The starting design was a nanobody of 120 residues, modelled against a glutaredoxin family protein from a Tissierellia bacterium.

Target sequence: MKKILIYSANSCSNCTAAKEYIKEKGYDYEEKNVSLDPEAKKELIGMGYMKVPVIMIDDDVVVGFNKSKLDELL

Starting nanobody sequence: EVQLVESGGGLVQAGGSLRLSCAASGFTVSKYSTTWYRQAPGKEREWVAAITSNGRTIYADSVKGRFTISRDNSKNTVYLQMNSLKPEDTAVYYCNVLQVSDGGELEDYWGQGTQVTVSS

A model of the two together, with the target as the first chain:
């Protein structure tokens, strides 16, 4: 099973869309919400990202909601 | 223009209390998460307390039970009540607001900080 981690935030329509898309494809995911969790914010910014969602699929990273890239990796 | 102004810092003896204020202008502070950070000399900036848009509060283990974050929406201000202060709480305290656009872009706003010094 692929391990999927999504960094998300409140009021982020692309984050909602990404989570829905991944569930529609039949995958579970762990979520870290940077609006609700200061450690998640520290992690995301520490990796150099200033955009959500950031979707980690095993060792791969997808920045933003990119269906093409998700289709390739899932 | 977005501005955050911290106040209420100072010198206090160990065991004492201070209340910090973070006054926000240019936006409605309750729409976003607000986090208090601190930075001691030679150390990395670390978070201590946060309040979310829906009013949930979160504390770092080092301050749980001693610090209380709160918000007064009528004054557009977030507070940090610091009780039972220890010398290791000495730091510059910063207020931070994370804004998120509908498209997911993050904007991180910081005040200039207020010094808290706790003498033994």
């Amino acid at each position: 099973m692929k391990k999927i981690l999504i960094y998300s935030a409140n009021s982020c329509s692309n984050c909602t869309a990404a989570k829905e898309y991944i569930k529609e494809k039949g995958y579970d995911y762990e979520e870290k919400n940077v609006s609700l969790d200061p450690e998640a914010k520290k992690e995301l910014i520490g990796m150099g990202y200033m955009k959500v969602p950031v979707i980690m699929i095993d060792d791969d990273v997808v920045v933003g909601f990119n269906k093409s890239k998700l289709d390739e990796l899932l | 223009e977005v501005q955050l102004v911290e106040s209420g810092g100072g010198l206090v003896q160990a065991g004492g209390s201070l209340r910090l204020s973070c006054a926000a202008s240019g936006f409605t502070v309750s729409k976003y998460s607000t986090t208090w950070y601190r930075q001691a000399p030679g150390k990395e900036r670390e978070w201590v307390a946060a309040i979310t848009s829906n009013g949930r509060t979160i504390y770092a283990d080092s301050v749980k039970g001693r610090f209380t974050i709160s918000r007064d929406n009528s004054k557009n201000t977030v507070y940090l009540q610091m009780n039972s202060l220890k010398p290791e709480d000495t730091a510059v305290y910063y207020c931070n607001v994370l804004q998120v656009s509908d498209g997911g872009e993050l904007e991180d706003y910081w005040g200039q900080g207020t010094q808290v010094t706790v003498s033994s």

All structures and effects on binding described here were computed, not measured. Residues are numbered sequentially along each chain, not by an antibody scheme.

The nanobody met the target mainly through CDR3. Its Gly104 and Leu106 formed backbone hydrogen bonds with target Val52 and Met50, while Asn96, Leu98 and Asp108 gathered around target Lys41. Binder Glu105 made a salt bridge with target Lys51, and binder Val100 lay against target Ala9. Outside CDR3, binder Ser33 and Thr52 reached target Ser35 and Leu36, and framework Trp47 contacted target Pro38 and Glu39. Each variant was made from, and compared with, the best design so far, termed the parent. All replacements were in the binder.

The first variant, D102S, replaced a CDR3 aspartate whose backbone was hydrogen-bonded to target Ser13. The change was predicted to be neutral, and the parent was kept. Ser102 retained that bond and also paired backbone to backbone with Ser13. Main-chain contacts need no particular side chain, which may explain why the charge was dispensable.

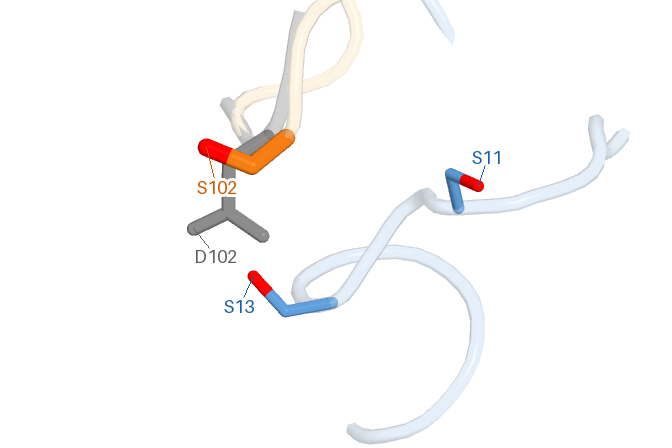
D102S near target Ser11 and Ser13, with the old side chain in gray, the new one in orange and target residues in blue. Throughout, dashed lines are the polar contacts of just the one model drawn; only those that persist from model to model count as bonds in the text.

G104V added a branched side chain to the CDR3 glycine that paired with the backbone of target Val52. The variant was less likely to bind, by the model, and was dropped. The backbone bond survived, Val104 packed against target Asn14, and binder Leu106 gained contact with target Lys51. These contacts did not explain the loss, although valine may have restricted a loop shape that glycine adopts easily.

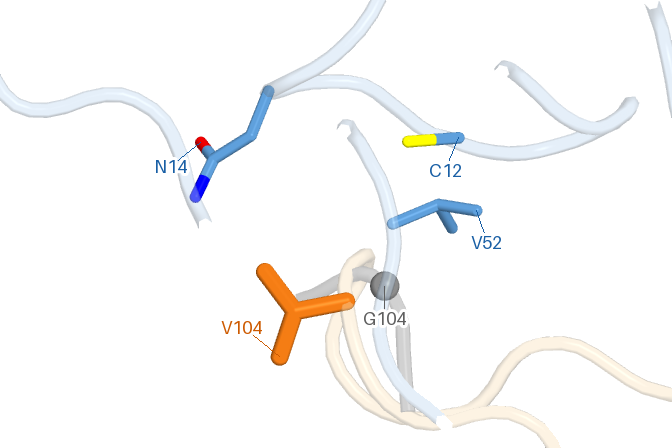
G104V with target Cys12, Asn14 and Val52.

S33H/D102N altered CDR1 Ser33, which lay against target Ser35 and hydrogen-bonded to its backbone, together with Asp102, the partner of target Ser13. The pair was predicted to diminish binding and was not retained. His33 kept the serine's contacts, and Asn102 added a hydrogen bond to Ser13. The larger ring may have fitted poorly at position 33, but neither replacement was tested alone.

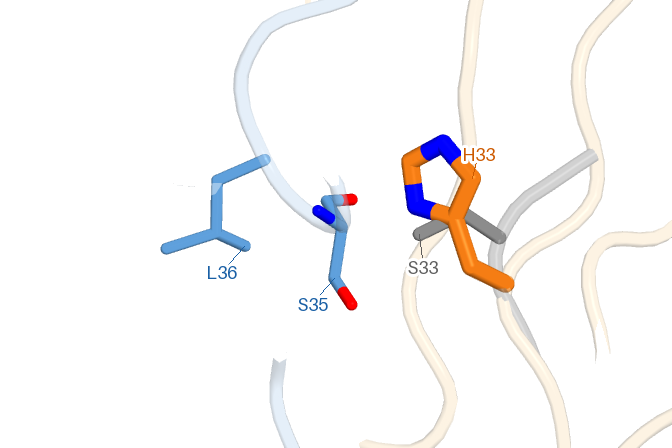
S33H beside target Ser35 and Leu36.

In G103D, the residue replaced was a CDR3 glycine that only grazed target Asn14, Lys51 and Val52. Predicted binding was essentially unchanged, so the parent stood. Asp103 formed a backbone hydrogen bond to Asn14, and binder Leu106 picked up contact with Lys51. The position apparently had room for a side chain but gained little from this one.

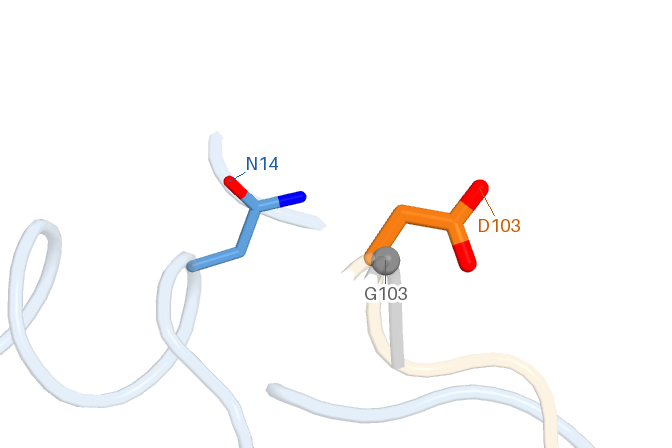
G103D next to target Asn14.

L106E put an acid in place of the CDR3 leucine that packed against target Met50 and Val52 and bonded to the Met50 backbone. It was predicted to be strongly deleterious and was rejected. The model could not place the variant reliably, so no new contacts could be assigned. A carboxylate is costly to strip of water and probably suited this nonpolar patch poorly.

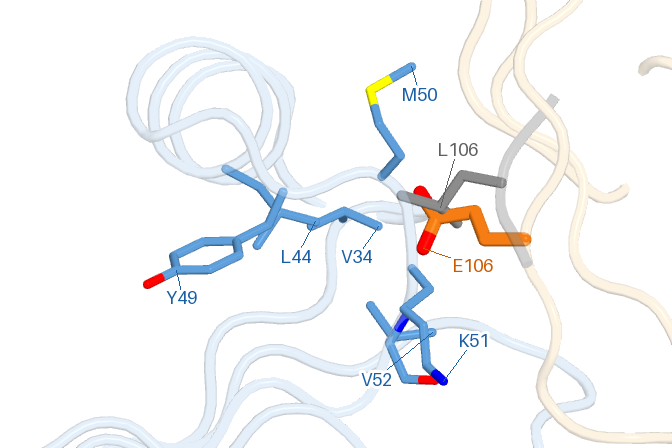
L106E with target Val34, Leu44, Tyr49, Met50, Lys51 and Val52.

S101D introduced a negative charge at a CDR3 serine that had only marginal contact with target Ser11. By the model, the variant was about as likely to bind as the parent, which remained in place. Asp101 was equally distant from Ser11, suggesting that this side chain lay at the edge of the interface.

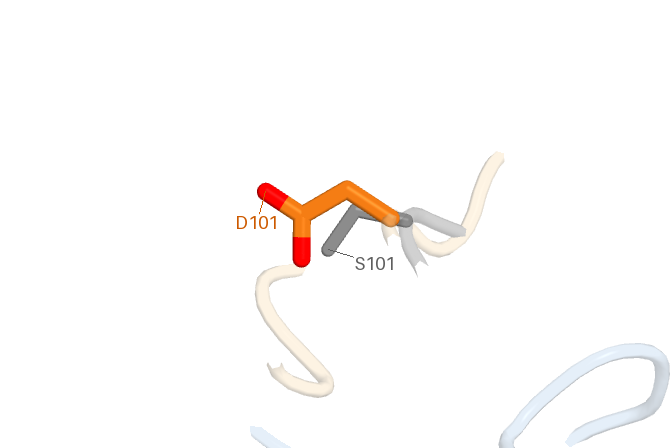
S101D, with no target residue near enough to be drawn.

L98A/D108N shortened Leu98, which rested on target Val34 and Lys41, and neutralized Asp108, the salt-bridge partner of that lysine. Binding was predicted to diminish sharply, and the variant was discarded. No dependable arrangement of the complex emerged. Removing both nonpolar cover and charge pairing around Lys41 was a plausible cause, though their shares could not be separated.

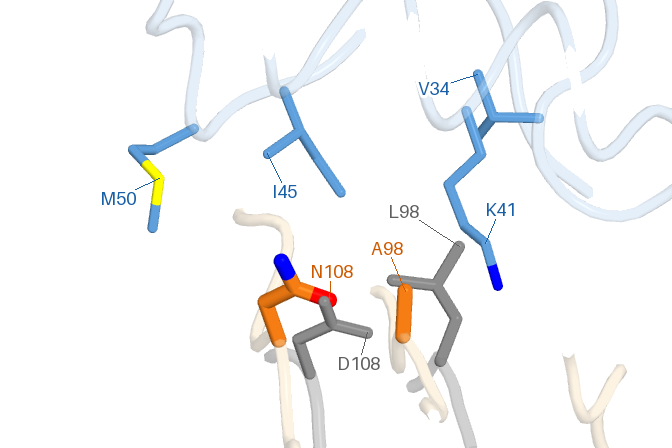
L98A/D108N with target Val34, Lys41, Ile45 and Met50.

L106W exchanged the leucine lying on target Met50 and Val52 for the largest aromatic residue. This variant was far less likely to bind, by the model, and was set aside. Its position on the target was uncertain. Nonpolar character alone was evidently insufficient, and the rigid indole may have been too large for the site.

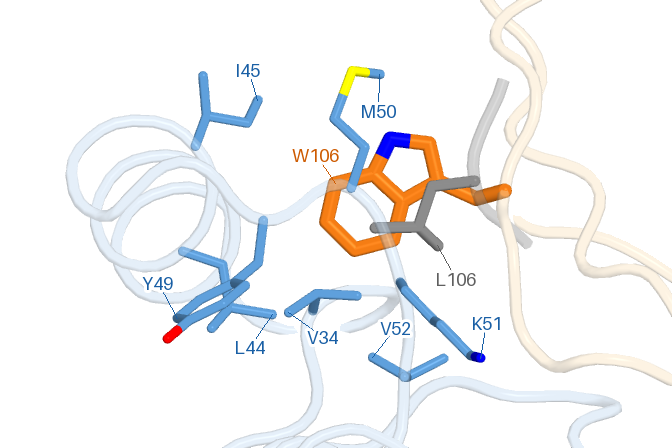
L106W among target Val34, Leu44, Ile45 and Tyr49 to Val52.

T52V/D102R changed CDR2 Thr52, which packed against target Leu36, and reversed the charge of Asp102 beside target Ser13. The combination was predicted to be neutral and was not adopted. Binder Val52 still lay against Leu36, and Arg102 kept the backbone bond to Ser13. Valine closely matches threonine in shape, so both contacts were probably easy to preserve.

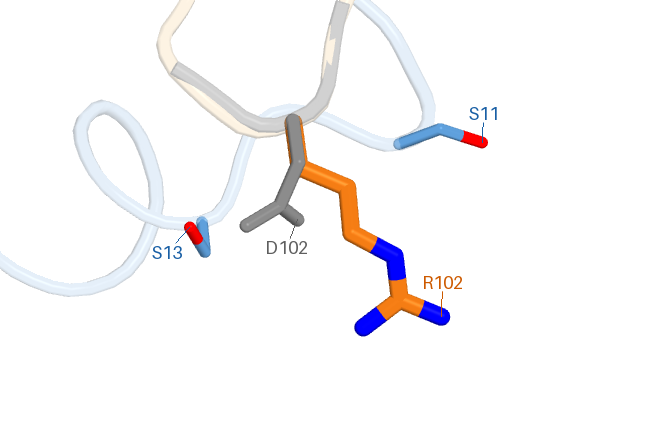
D102R near target Ser11 and Ser13.

L106F substituted a phenyl ring for the leucine side chain on target Met50 and Val52. The replacement was predicted to be deleterious, and leucine was kept. Phe106 preserved the backbone bond to Met50 and touched target Val34, Leu44, Ile45, Met50, Lys51 and Val52. Broader contact thus did not mean a better fit. Taken with the glutamate and tryptophan variants, this suggested a site suited to a nonpolar side chain of about leucine's size and shape.

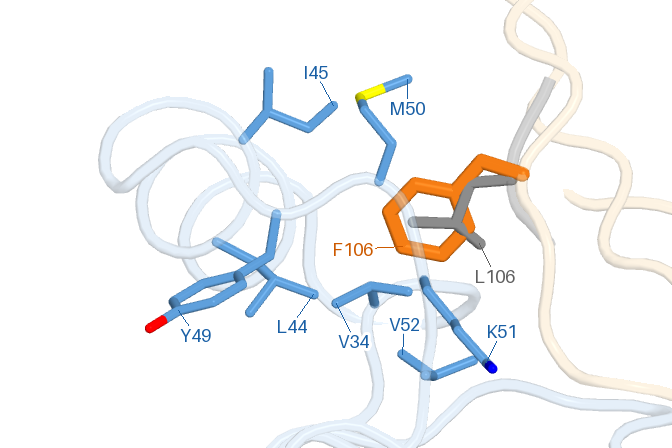
L106F among target Val34, Leu44, Ile45 and Tyr49 to Val52.

Y32W enlarged a CDR1 tyrosine that had no consistent contact with the target. It was predicted to boost binding, and the variant became the parent. Trp32 packed against target Ser11. The broader ring probably bridged a gap to this part of the target that tyrosine had left open.

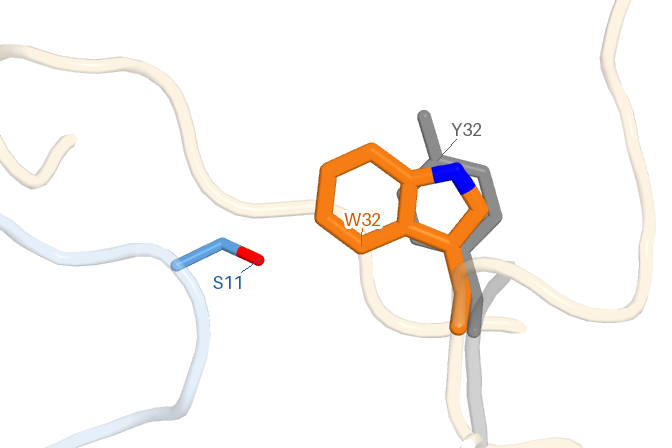
Y32W beside target Ser11.

S53Q/L98Y lengthened CDR2 Ser53, which brushed target Asn10, and placed an aromatic ring at Leu98, which packed on target Val34 and Lys41. The model made this variant much less likely to bind than the Y32W parent, and it was abandoned. No trustworthy complex was obtained. Crowding by tyrosine at a central position was a reasonable explanation, but a contribution from Gln53 could not be excluded.

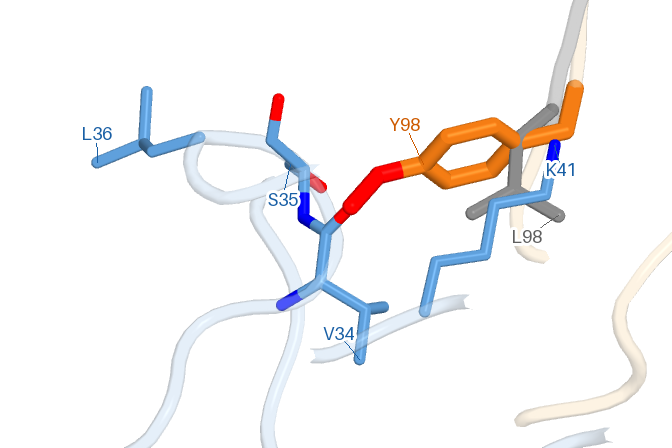
L98Y with target Val34, Ser35, Leu36 and Lys41.

S33D placed a carboxylate at the serine that hydrogen-bonded to the backbone of target Ser35. The predicted effect was neutral, and the parent was unchanged. Asp33 bonded to target Asn10 instead, and binder Val100 gained contact with target Cys12. Meanwhile, binder Trp47 lost its bond to target Glu39, and binder Thr52 left target Leu36. The gains and losses appeared to cancel.

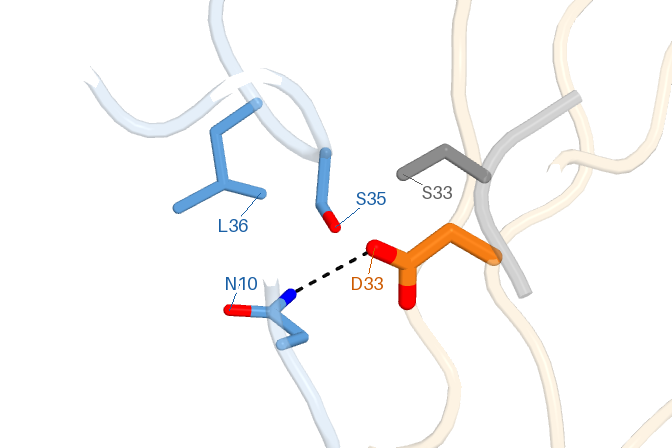
S33D with target Asn10, Ser35 and Leu36.

N96Y/L106E replaced CDR3 Asn96, which hydrogen-bonded to target Lys41, along with the leucine on target Met50 and Val52. A large drop in binding was predicted, and neither replacement was kept. The model again found no convincing way to seat the nanobody. Because L106E alone had been strongly deleterious in the model, the result said little about Tyr96.

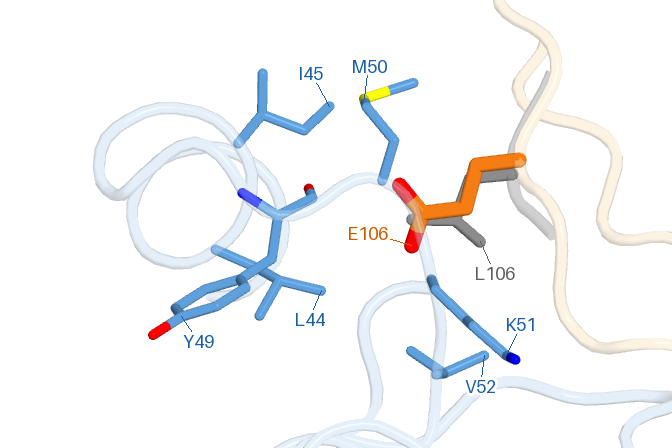
L106E, overlaid on the parent's pose, with target Leu44, Ile45 and Tyr49 to Val52.

S33F put a large nonpolar ring at the serine bonded to the backbone of target Ser35. By the model, the variant was less likely to bind, so it was passed over. Phe33 lost the hydrogen bond and packed against target Ser35, Asp37, Pro38 and Lys41, while binder Asp108 gained contact with target Ile45. Like the histidine variant, it suggested that a bulky ring was ill suited to this largely polar spot.

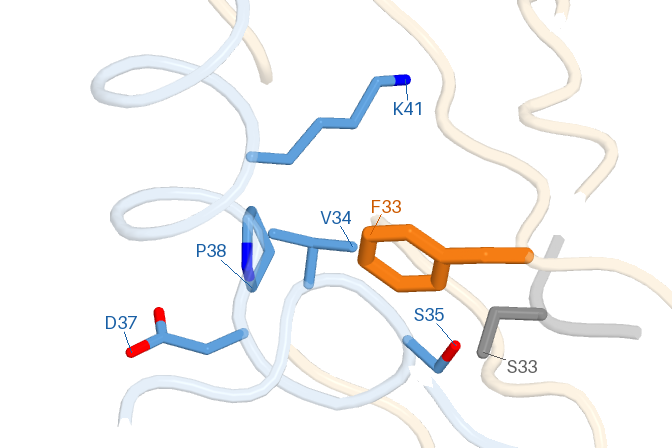
S33F with target Val34, Ser35, Asp37, Pro38 and Lys41.

S33T/T52V added a methyl group to the serine bonded to target Ser35 and removed the hydroxyl from the threonine on target Leu36. The pair was predicted to be beneficial and joined Y32W in a new parent. Thr33 kept the bond to the Ser35 backbone, and binder Val52 stayed against Leu36. The unchanged contacts offered no direct explanation, although slightly more nonpolar side chains may have fitted more snugly. T52V had appeared earlier in a neutral pair, but S33T was never tested alone, so neither could be given the credit.

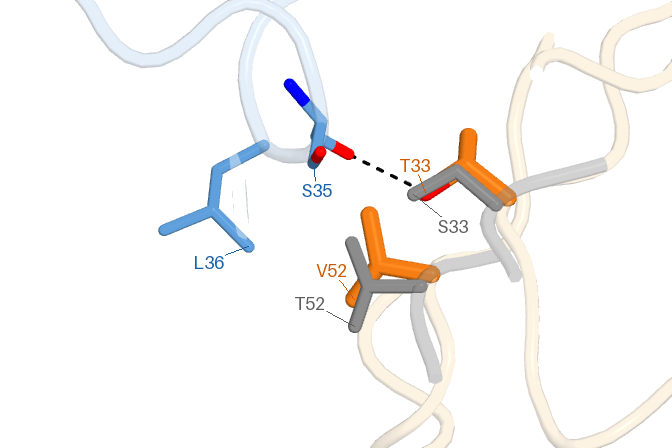
S33T/T52V beside target Ser35 and Leu36.

D102R was then made alone in this parent, where Asp102 only skimmed target Ser13. It was predicted neither to boost nor to diminish binding and was not carried forward. Arg102 formed a backbone hydrogen bond to Ser13, but the result again suggested that charge mattered little here.

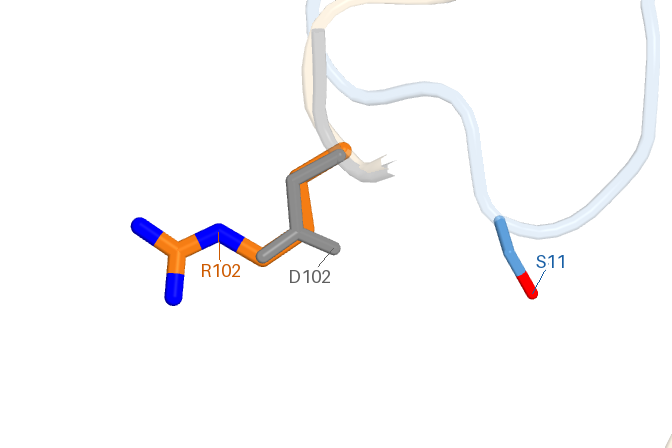
D102R near target Ser11.

N54S/D102R combined the same replacement of the loosely contacting Asp102 with a change at CDR2 Asn54, which had no stable target partner. The variant was as likely to bind as the parent, by the model, and did not displace it. Ser54 likewise made no lasting contact, and Arg102 only brushed target Ser11, Cys12, Ser13 and Asn14. Both side chains seemed peripheral.

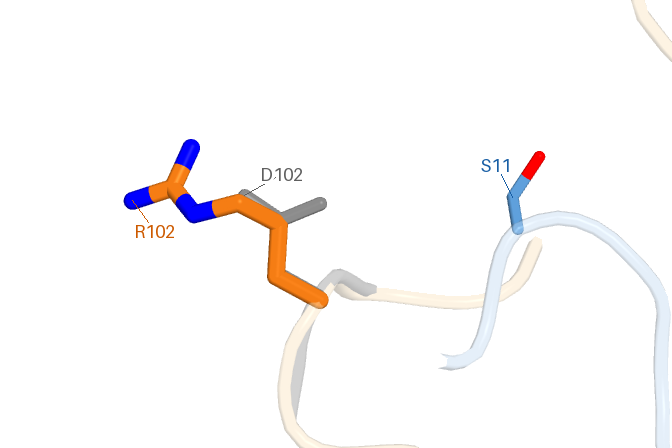
D102R, from the N54S/D102R variant, near target Ser11.

The best design overall was Y32W/S33T/T52V, which was far more likely to bind than the starting nanobody, by the model, and had a confidently predicted interface.

Final nanobody sequence: EVQLVESGGGLVQAGGSLRLSCAASGFTVSKWTTTWYRQAPGKEREWVAAIVSNGRTIYADSVKGRFTISRDNSKNTVYLQMNSLKPEDTAVYYCNVLQVSDGGELEDYWGQGTQVTVSS

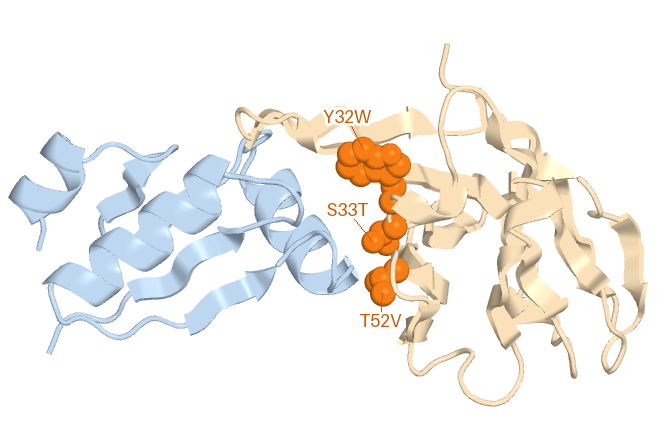
The final complex, with the target in pale blue, the binder in pale orange and side chains that differ from the start as orange spheres.

The predictions favored a binder that kept its CDR3 core intact. This meant glycine at 104 and leucine at 106, pairing with the backbone of target Val52 and Met50, with the leucine also covering their nonpolar side chains. Target Lys41 was held by the aliphatic Leu98, the acidic Asp108 and hydrogen bonds from Asn96 and framework Tyr37. Binder Glu105 lay against target Lys51, Trp47 and Ile58 rested on target Pro38, and Trp47 also bonded to target Glu39, although these positions were not varied.

Outside that core, the model preferred tryptophan at 32 and a small hydrogen-bonding threonine at 33, facing target Ser35, combined with valine at 52 against target Leu36. The tryptophan's contact with target Ser11 was not among the main contacts of the final complex. Positions 54 and 101 to 103 tolerated the neutral replacements described but offered no gain. The predictions argued against an acid or aromatic ring at 106, valine at 104, bulky rings at 33 and, on the evidence of paired replacements only, disturbing Leu98 or Asp108. Throughout, side chains that fitted the available space appeared to matter more than additional contacts.